# A minibinder against an archaeal acyl-CoA thioesterase

## The starting design

The starting design was a 66-residue minibinder set against an acyl-CoA thioesterase from Archaea. All structures and outcomes here came from a prediction model, not from measurement, and real binding may differ.

Target sequence: MQLYPYLRLISLLFRGLFAKKKTFNPLEIKTWVFRPGIGDIDVYFEVNNGRHFVFFDLARYDLAIRMGLYNWVRKTKSAFVVAGSSIRYMHRVKPWRKATVKTKLVGIDEHFFYFHQEIWQRNKKCSSALIRTGIRKKGAIPTKKVMQGMNLNIDQFMEEWVEQWATWDDLHRGEK

Starting binder sequence: SDVILIYKKDDGKEIPLVVPSKANYPELKKALDEGVEKLEKNGVDDDDIAAALLKLYKLAIADQNQ

Predicted starting complex, target first:
Amino acid sequence: MQLYPYLRLISLLFRGLFAKKKTFNPLEIKTWVFRPGIGDIDVYFEVNNGRHFVFFDLARYDLAIRMGLYNWVRKTKSAFVVAGSSIRYMHRVKPWRKATVKTKLVGIDEHFFYFHQEIWQRNKKCSSALIRTGIRKKGAIPTKKVMQGMNLNIDQFMEEWVEQWATWDDLHRGEK
Amino acid sequence: SDVILIYKKDDGKEIPLVVPSKANYPELKKALDEGVEKLEKNGVDDDDIAAALLKLYKLAIADQNQ
């Protein structure tokens, strides 16, 4: 039971070893397709609400593996961190039916990358989340350094709605 | 006795999906995962796979409660 997320992660890592590298645009929407199974269902034969975050995490790991960021984090002995998140549920995810996580980078500030992630099934948006992530070793690694390590030259930016959410998140944490 | 669900394709091909009688969690998971793979291998569309697997799961749960 404690092995469930790790088994999916191991599968992602294995597939990443055989994936061909392609030109990567970090600002494009990325998709990850999965099928919920027995370990994802609640007593109502529906995917548990908390499981959405597991799928979001796996989609971000898939992205990190494909872009070489996972390997960079391992080599530098740093770690991925989720500093904050919010989610809105719209439709239930049905088991054994394919679903898609869409992941888009929607903000970069000095310390965090912001991802907008959605789960879609049968052309319906089932949930939408904003995830505030970063990379830490002894402290937060500036996003500029992460970008330099990945040979990515992307300026800091924040979509307006993401900036508003980050402001709320800072106030919630007690910082501006 | 084992729990059996026969999926019948439009061309008449029959694809049996089997769960061992009184399957424990690992046995049930394995059988359902194999069922998905079997139907995918045979070109069954996603909506039909999902419906078949949910039905098989409910039958297997009912079997456990006997």
């Amino acid at each position: 039971m404690q092995l469930y997320p790790y088994l999916r992660l191991i599968s992602l890592l294995f597939r990443g070893l055989f994936a061909k590298k392609k030109t990567f645009n970090p600002l494009e929407i990325k998709t990850w397709v999965f099928r919920p199974g027995i370990g994802d269902i609640d007593v109502y034969f529906e995917v548990n609400n908390g499981r959405h975050f597991v799928f979001f995490d796996l989609a971000r790991y898939d992205l990190a593996i494909r872009m070489g960021l996972y390997n960079w984090v391992r080599k530098t002995k740093s770690a991925f961190v989720v500093a904050g998140s919010s989610i809105r549920y719209m439709h239930r995810v049905k088991p054994w039916r394919k679903a898609t996580v869409k992941t888009k980078l929607v903000g970069i500030d000095e310390h965090f990358f912001y991802f907008h992630q959605e789960i879609w099934q049968r052309n319906k948006k089932c949930s939408s989340a904003l995830i505030r992530t970063g990379i830490r070793k002894k402290g937060a690694i500036p996003t500029k350094k992460v970008m330099q390590g990945m040979n990515l030259n992307i300026d800091q930016f924040m979509e307006e709605w993401v900036e508003q959410w980050a402001t709320w998140d800072d106030l919630h944490r007690g910082e501006k | 006795s084992d729990v059996i669900l026969i999926y019948k394709k439009d061309d008449g091909k029959e694809i049996p999906l089997v769960v061992p009688s009184k399957a424990n969690y690992p046995e049930l998971k394995k059988a359902l995962d194999e069922g998905v793979e079997k139907l995918e291998k045979n070109g069954v569309d996603d909506d039909d796979i999902a419906a078949a697997l949910l039905k098989l799961y409910k039958l297997a749960i009912a079997d456990q409660n006997q």

The binder met the target with two helices. On helix 1, Tyr25, Leu28, Lys29 and Leu32 gathered around the target's Ile38. On helix 2, Ala50, Leu53 and Leu54 lay along the target's Trp96, while Tyr57 and Lys58 reached its Phe45. The binder's acidic Glu40, Asp46 and Asp47 faced a basic patch formed by the target's Arg35, Arg97 and Lys98.

## Helix 1 and the target's Ile38

Step 1 changed the binder's Lys41 to Ala, and the prediction came out about level with the starting design. Neither side chain at this helix 1 position made steady contact with the target, so little was at stake at the interface. The substitution was not kept.

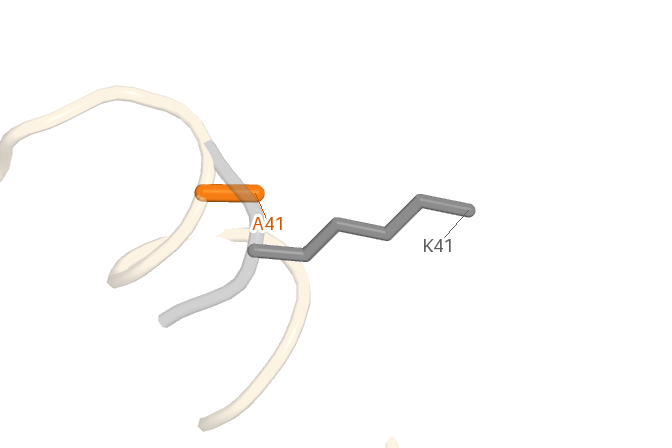
Lys41 to Ala, with no target residue near enough to draw; close-ups show the old side chain in gray, the new one in orange and target residues in blue. Only one of the repeated predictions is pictured each time, with dashes for its possible hydrogen bonds; the text goes by what most predictions agree on, which may be fewer bonds.

In step 2, Leu28 to Tyr came out far behind in the prediction. The leucine had rested against the target's Ile38, whereas the variant could not be placed on the target with confidence. A bulky, rigid ring may have fitted poorly among the side chains surrounding that isoleucine. Leu28 stayed.

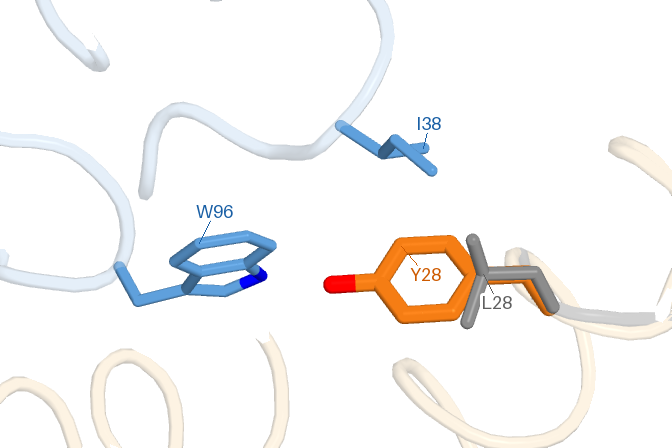
Leu28 to Tyr, overlaid on the earlier pose beside the target's Ile38 and Trp96.

## Helix 2 and the basic patch

Step 3 replaced Asp46 with Gln, which fell far behind the running best, still the starting design. This helix 2 aspartate had formed a salt bridge with the target's Arg35, lain against Arg97 and Lys98, and hydrogen-bonded to the Lys98 backbone. The variant had no reliable pose. Glutamine is longer and uncharged, so it probably could not reproduce that arrangement.

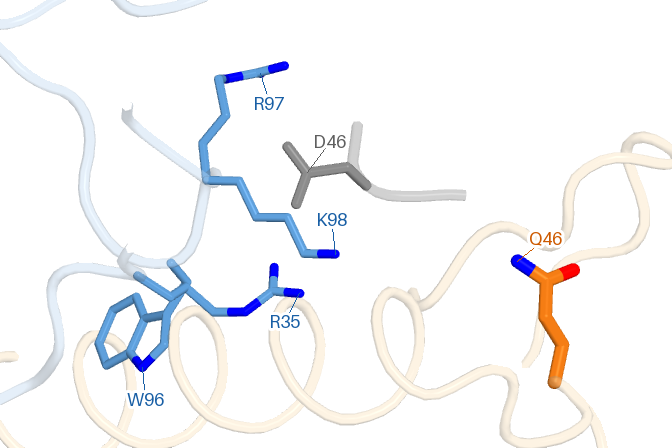
Asp46 to Gln, overlaid on the earlier pose with the target's Arg35, Trp96, Arg97 and Lys98.

Step 4 combined Asp47 to Gln with Ile49 to Ser, and the pair also finished far behind. Asp47 had been salt-bridged to the target's Arg97, while Ile49 had only grazed Arg35 and Trp96. The variant's placement was uncertain. Either the lost charge or the lost hydrophobic bulk could have been responsible, and neither substitution was retained.

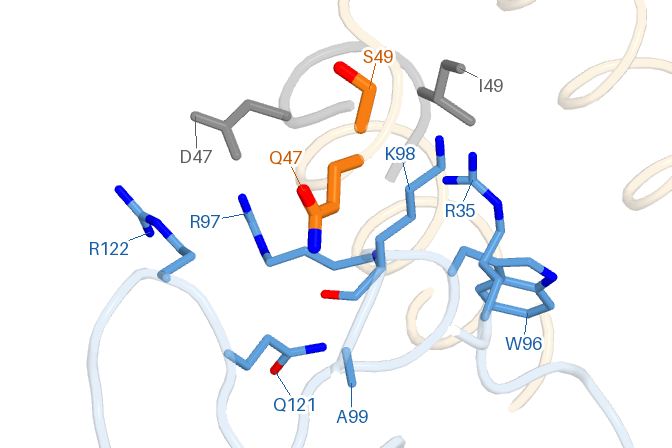
Asp47 to Gln and Ile49 to Ser, overlaid on the earlier pose near the target's Arg35, Trp96, Arg97, Lys98 and Arg122.

Asp46 to Trp, in step 5, left the design far behind in the prediction. The model found no convincing way to dock it. An indole ring offers neither a negative charge for the target's Arg35 nor an acceptor for the Lys98 backbone, which suggested the same shortcoming as with glutamine, perhaps compounded by size.

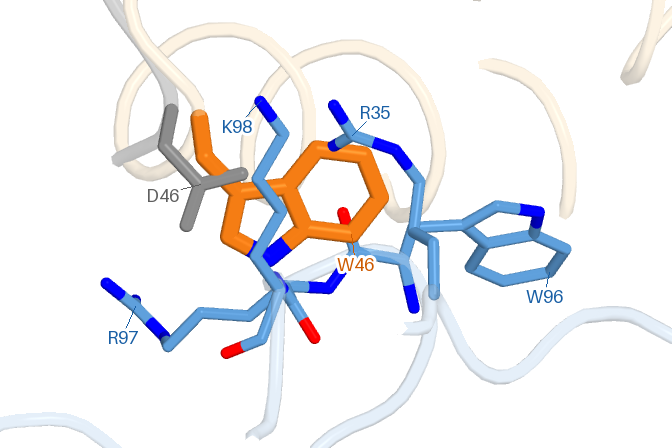
Asp46 to Trp, overlaid on the earlier pose among the target's Arg35, Trp96, Arg97 and Lys98.

Step 6 paired Asp46 to Leu with Tyr57 to Phe and came out far behind. Tyr57 had packed against the target's Ile38, Ile41, Phe45 and Trp96, but the variant had no dependable pose. Given the earlier results at position 46, losing the aspartate may have been enough, so the value of the tyrosine hydroxyl remained unknown. The starting design was still the running best.

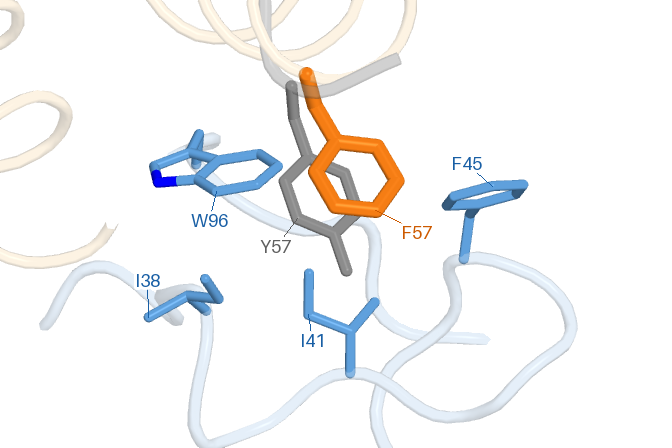
Tyr57 to Phe, overlaid on the earlier pose with the target's Ile38, Ile41, Phe45 and Trp96.

## Helix 2 along the target's Trp96 and Phe45

In step 7, Leu53 to Thr came out ahead in the prediction and became the running best. Both side chains packed against the target's Trp96, so the contacts alone did not explain the gain. The shorter threonine may have let the helix settle more comfortably beside the ring.

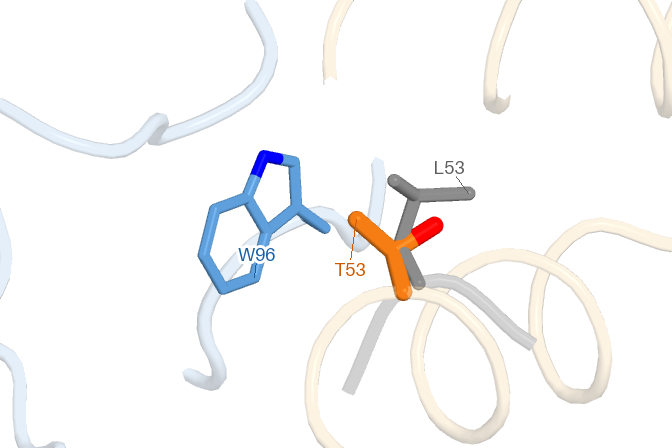
Leu53 to Thr beside the target's Trp96.

Step 8 changed Lys58 to Leu, which put the design far behind the new running best. The lysine had lain against the target's Phe45, and the variant could not be positioned reliably. Lysine can lay its flexible carbon chain on an aromatic ring while its charged tip stays in water, a combination that leucine lacks. Lys58 was retained.

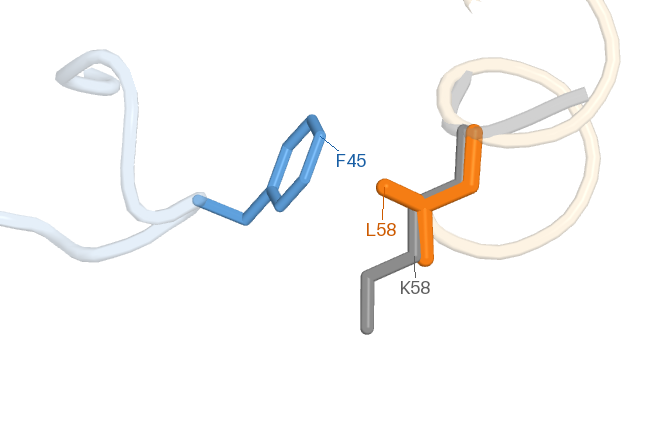
Lys58 to Leu, overlaid on the earlier pose next to the target's Phe45.

With Ile49 to Leu in step 9, the prediction again fell far behind. Ile49 had only brushed the target's Arg35 and Trp96, yet its isomer left the docking uncertain. Such light contacts did not account for the loss. Isoleucine's shape may have supported the binder's own packing, which would also fit the serine variant in step 4. Ile49 stayed.

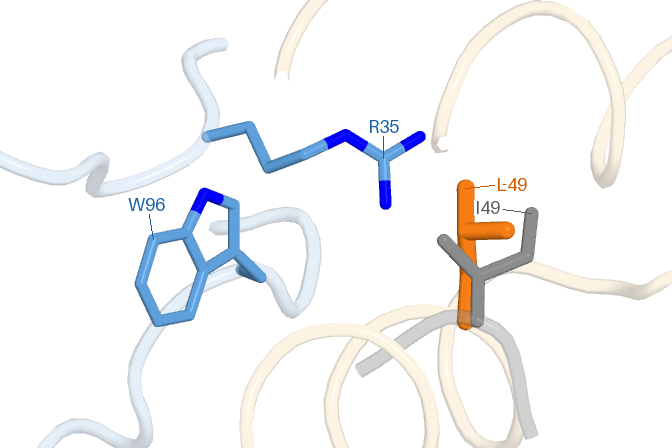
Ile49 to Leu, overlaid on the earlier pose near the target's Arg35 and Trp96.

Ala50 to Gly came out ahead in step 10 and was carried forward alongside Thr53. The alanine had packed against the target's Trp96 and Arg97, whereas glycine made only glancing contact with these and Pro95. The binder's Asp47 gained a backbone hydrogen bond with Arg97. Glycine usually costs helix stability, but removing the methyl group may have allowed a closer approach to this target loop.

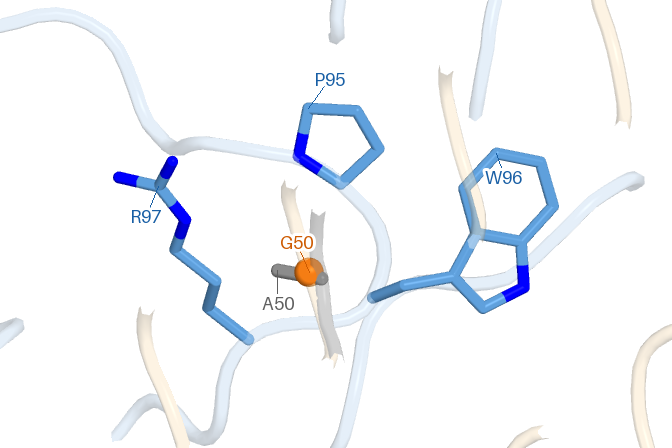
Ala50 to Gly facing the target's Pro95, Trp96 and Arg97.

## The outer surface and the rim of the site

Step 11, Lys9 to Gly, neither gained nor lost ground. This position on the binder's first strand had no steady contact with the target before or after, consistent with the unchanged result. The substitution was set aside.

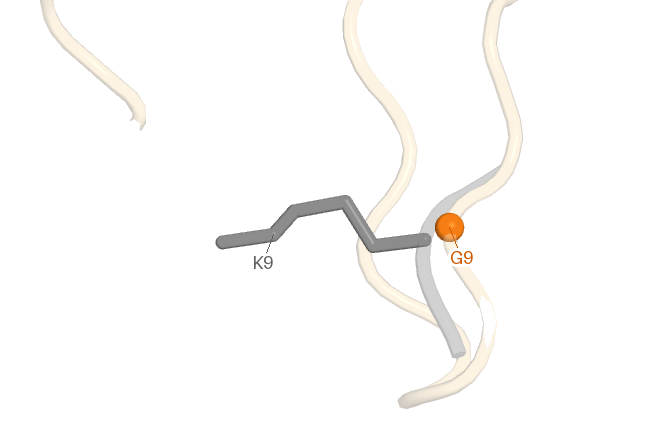
Lys9 to Gly, with no target residue close enough to show.

Step 12 revisited Lys41 to Ala, now on the design carrying Gly50 and Thr53, and it came out about even. Position 41 still made no lasting contact. The binder's Tyr25 picked up packing against the target's Met1, with no evident benefit, and the running best was unchanged.

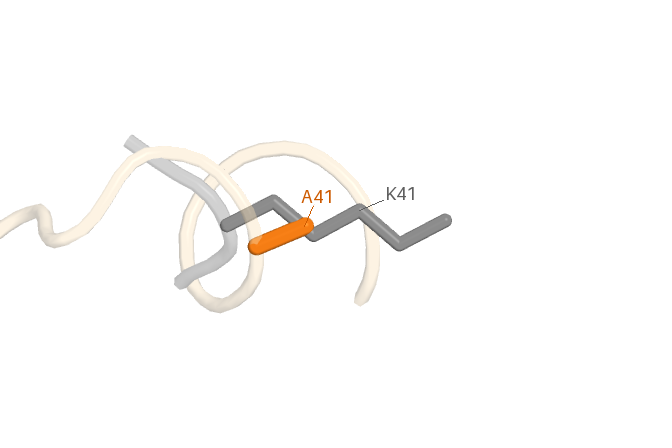
Lys41 to Ala, with no target residue within drawing range.

In step 13, Lys58 to Met came out behind in the prediction, though less severely than leucine had. Methionine kept the packing against the target's Phe45, so that contact alone was not sufficient. Its unbranched chain may have imitated lysine better than leucine did, while both lacked the charge. Lysine remained.

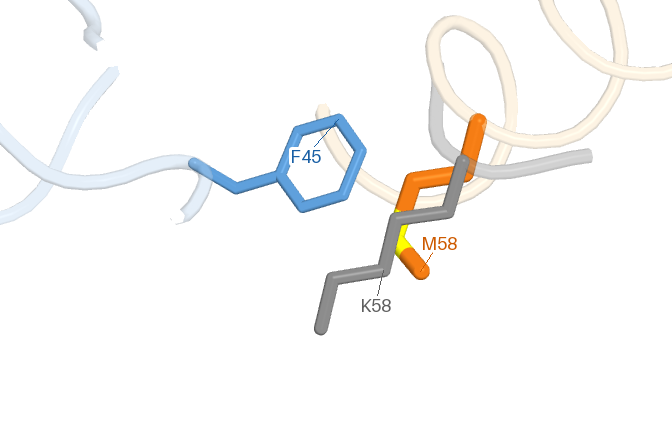
Lys58 to Met against the target's Phe45.

Step 14 joined Glu40 to Ile with Lys41 to Ala, and the pair came out ahead, becoming the running best. Glu40 had formed a salt bridge with the target's Arg35, which the isoleucine merely skimmed, and Ala41 stayed clear of the target. The binder's Asp47 lost its backbone hydrogen bond with Arg97 and its packing against Arg122.

Because Lys41 to Ala alone had been neutral on the same design, Ile40 was the likelier source of the gain, alone or with Ala41. The contacts did not explain it, although Arg35 still had the binder's Asp46 as an acidic partner.

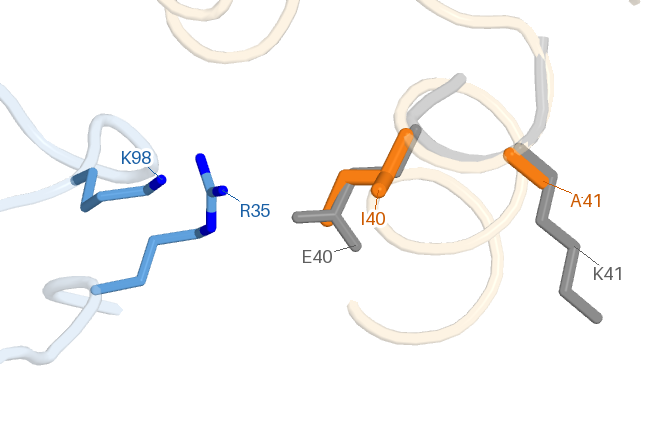
Glu40 to Ile and Lys41 to Ala, with the target's Arg35 and Lys98.

Step 15 combined Lys29 to Leu with Tyr57 to Leu, which landed far behind in the prediction. Leu29 packed against the target's Ile38 as the lysine had. Leu57 kept contact with the target's Phe45 and Trp96 but no longer reached Ile38 or Ile41.

Other binder contacts shifted too: Leu32 moved from Trp96 to Ile38, Ile40 replaced Val36 against Arg35, Leu54 left Pro95, and Asp47 regained packing against Arg122. The smaller residue at 57 plausibly underfilled the hydrophobic patch, but the two substitutions were not tested apart. Neither was kept.

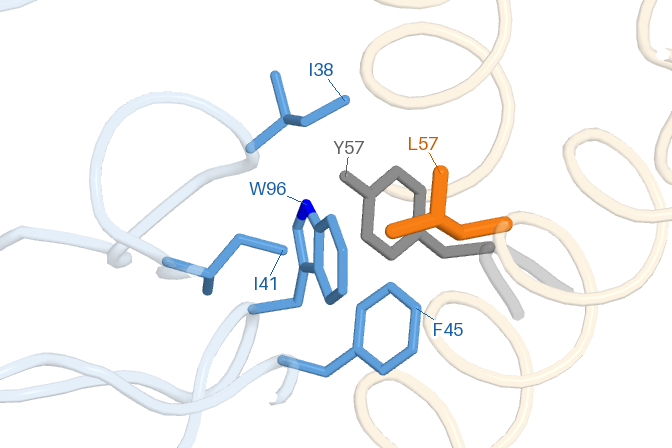
Tyr57 to Leu with the target's Ile38, Ile41, Phe45 and Trp96.

## The assembled interface

The best design overall was that of step 14, carrying Glu40 to Ile, Lys41 to Ala, Ala50 to Gly and Leu53 to Thr. It came out far ahead of the starting design in the prediction, with a confidently modelled interface.

Final binder sequence: SDVILIYKKDDGKEIPLVVPSKANYPELKKALDEGVEKLIANGVDDDDIGAATLKLYKLAIADQNQ

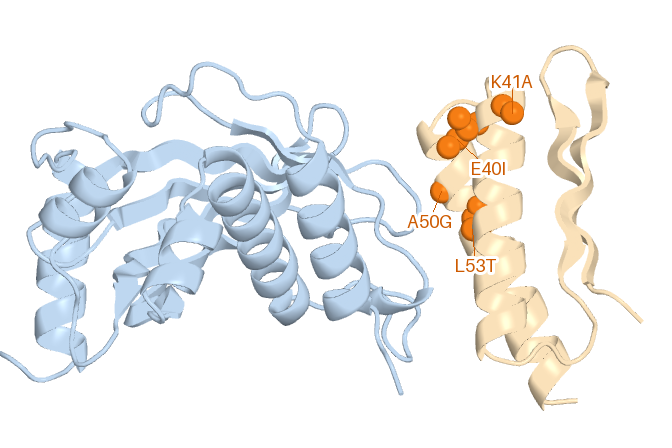
The final complex, with the target in pale blue, the binder in pale orange and side chains that differ from the start as orange spheres.

The predictions favored short acidic side chains facing the target's basic patch. The clearest case was the binder's Asp46, for which every replacement tried fared badly. In the final model, the binder's Asp47 also bridged to Arg97 and Arg122, and its Asp45 to Arg122. An acid at binder position 40 was dispensable.

On the hydrophobic side, the favored design surrounded the target's Ile38 with Tyr25, Leu28 and Lys29, and covered Trp96 with Leu32, Val36 and Leu54. The binder's Tyr57 spanned both regions, and lysine was preferred at 58 beside the target's Phe45. Smaller residues did better opposite Trp96, namely glycine at 50 and threonine at 53.

The predictions argued against removing the aspartate at 46, introducing tyrosine at 28, putting leucine or methionine at 58, and altering Ile49 despite its slight contact. Replacing Asp47 or Tyr57 also looked risky, although that evidence came only from paired substitutions.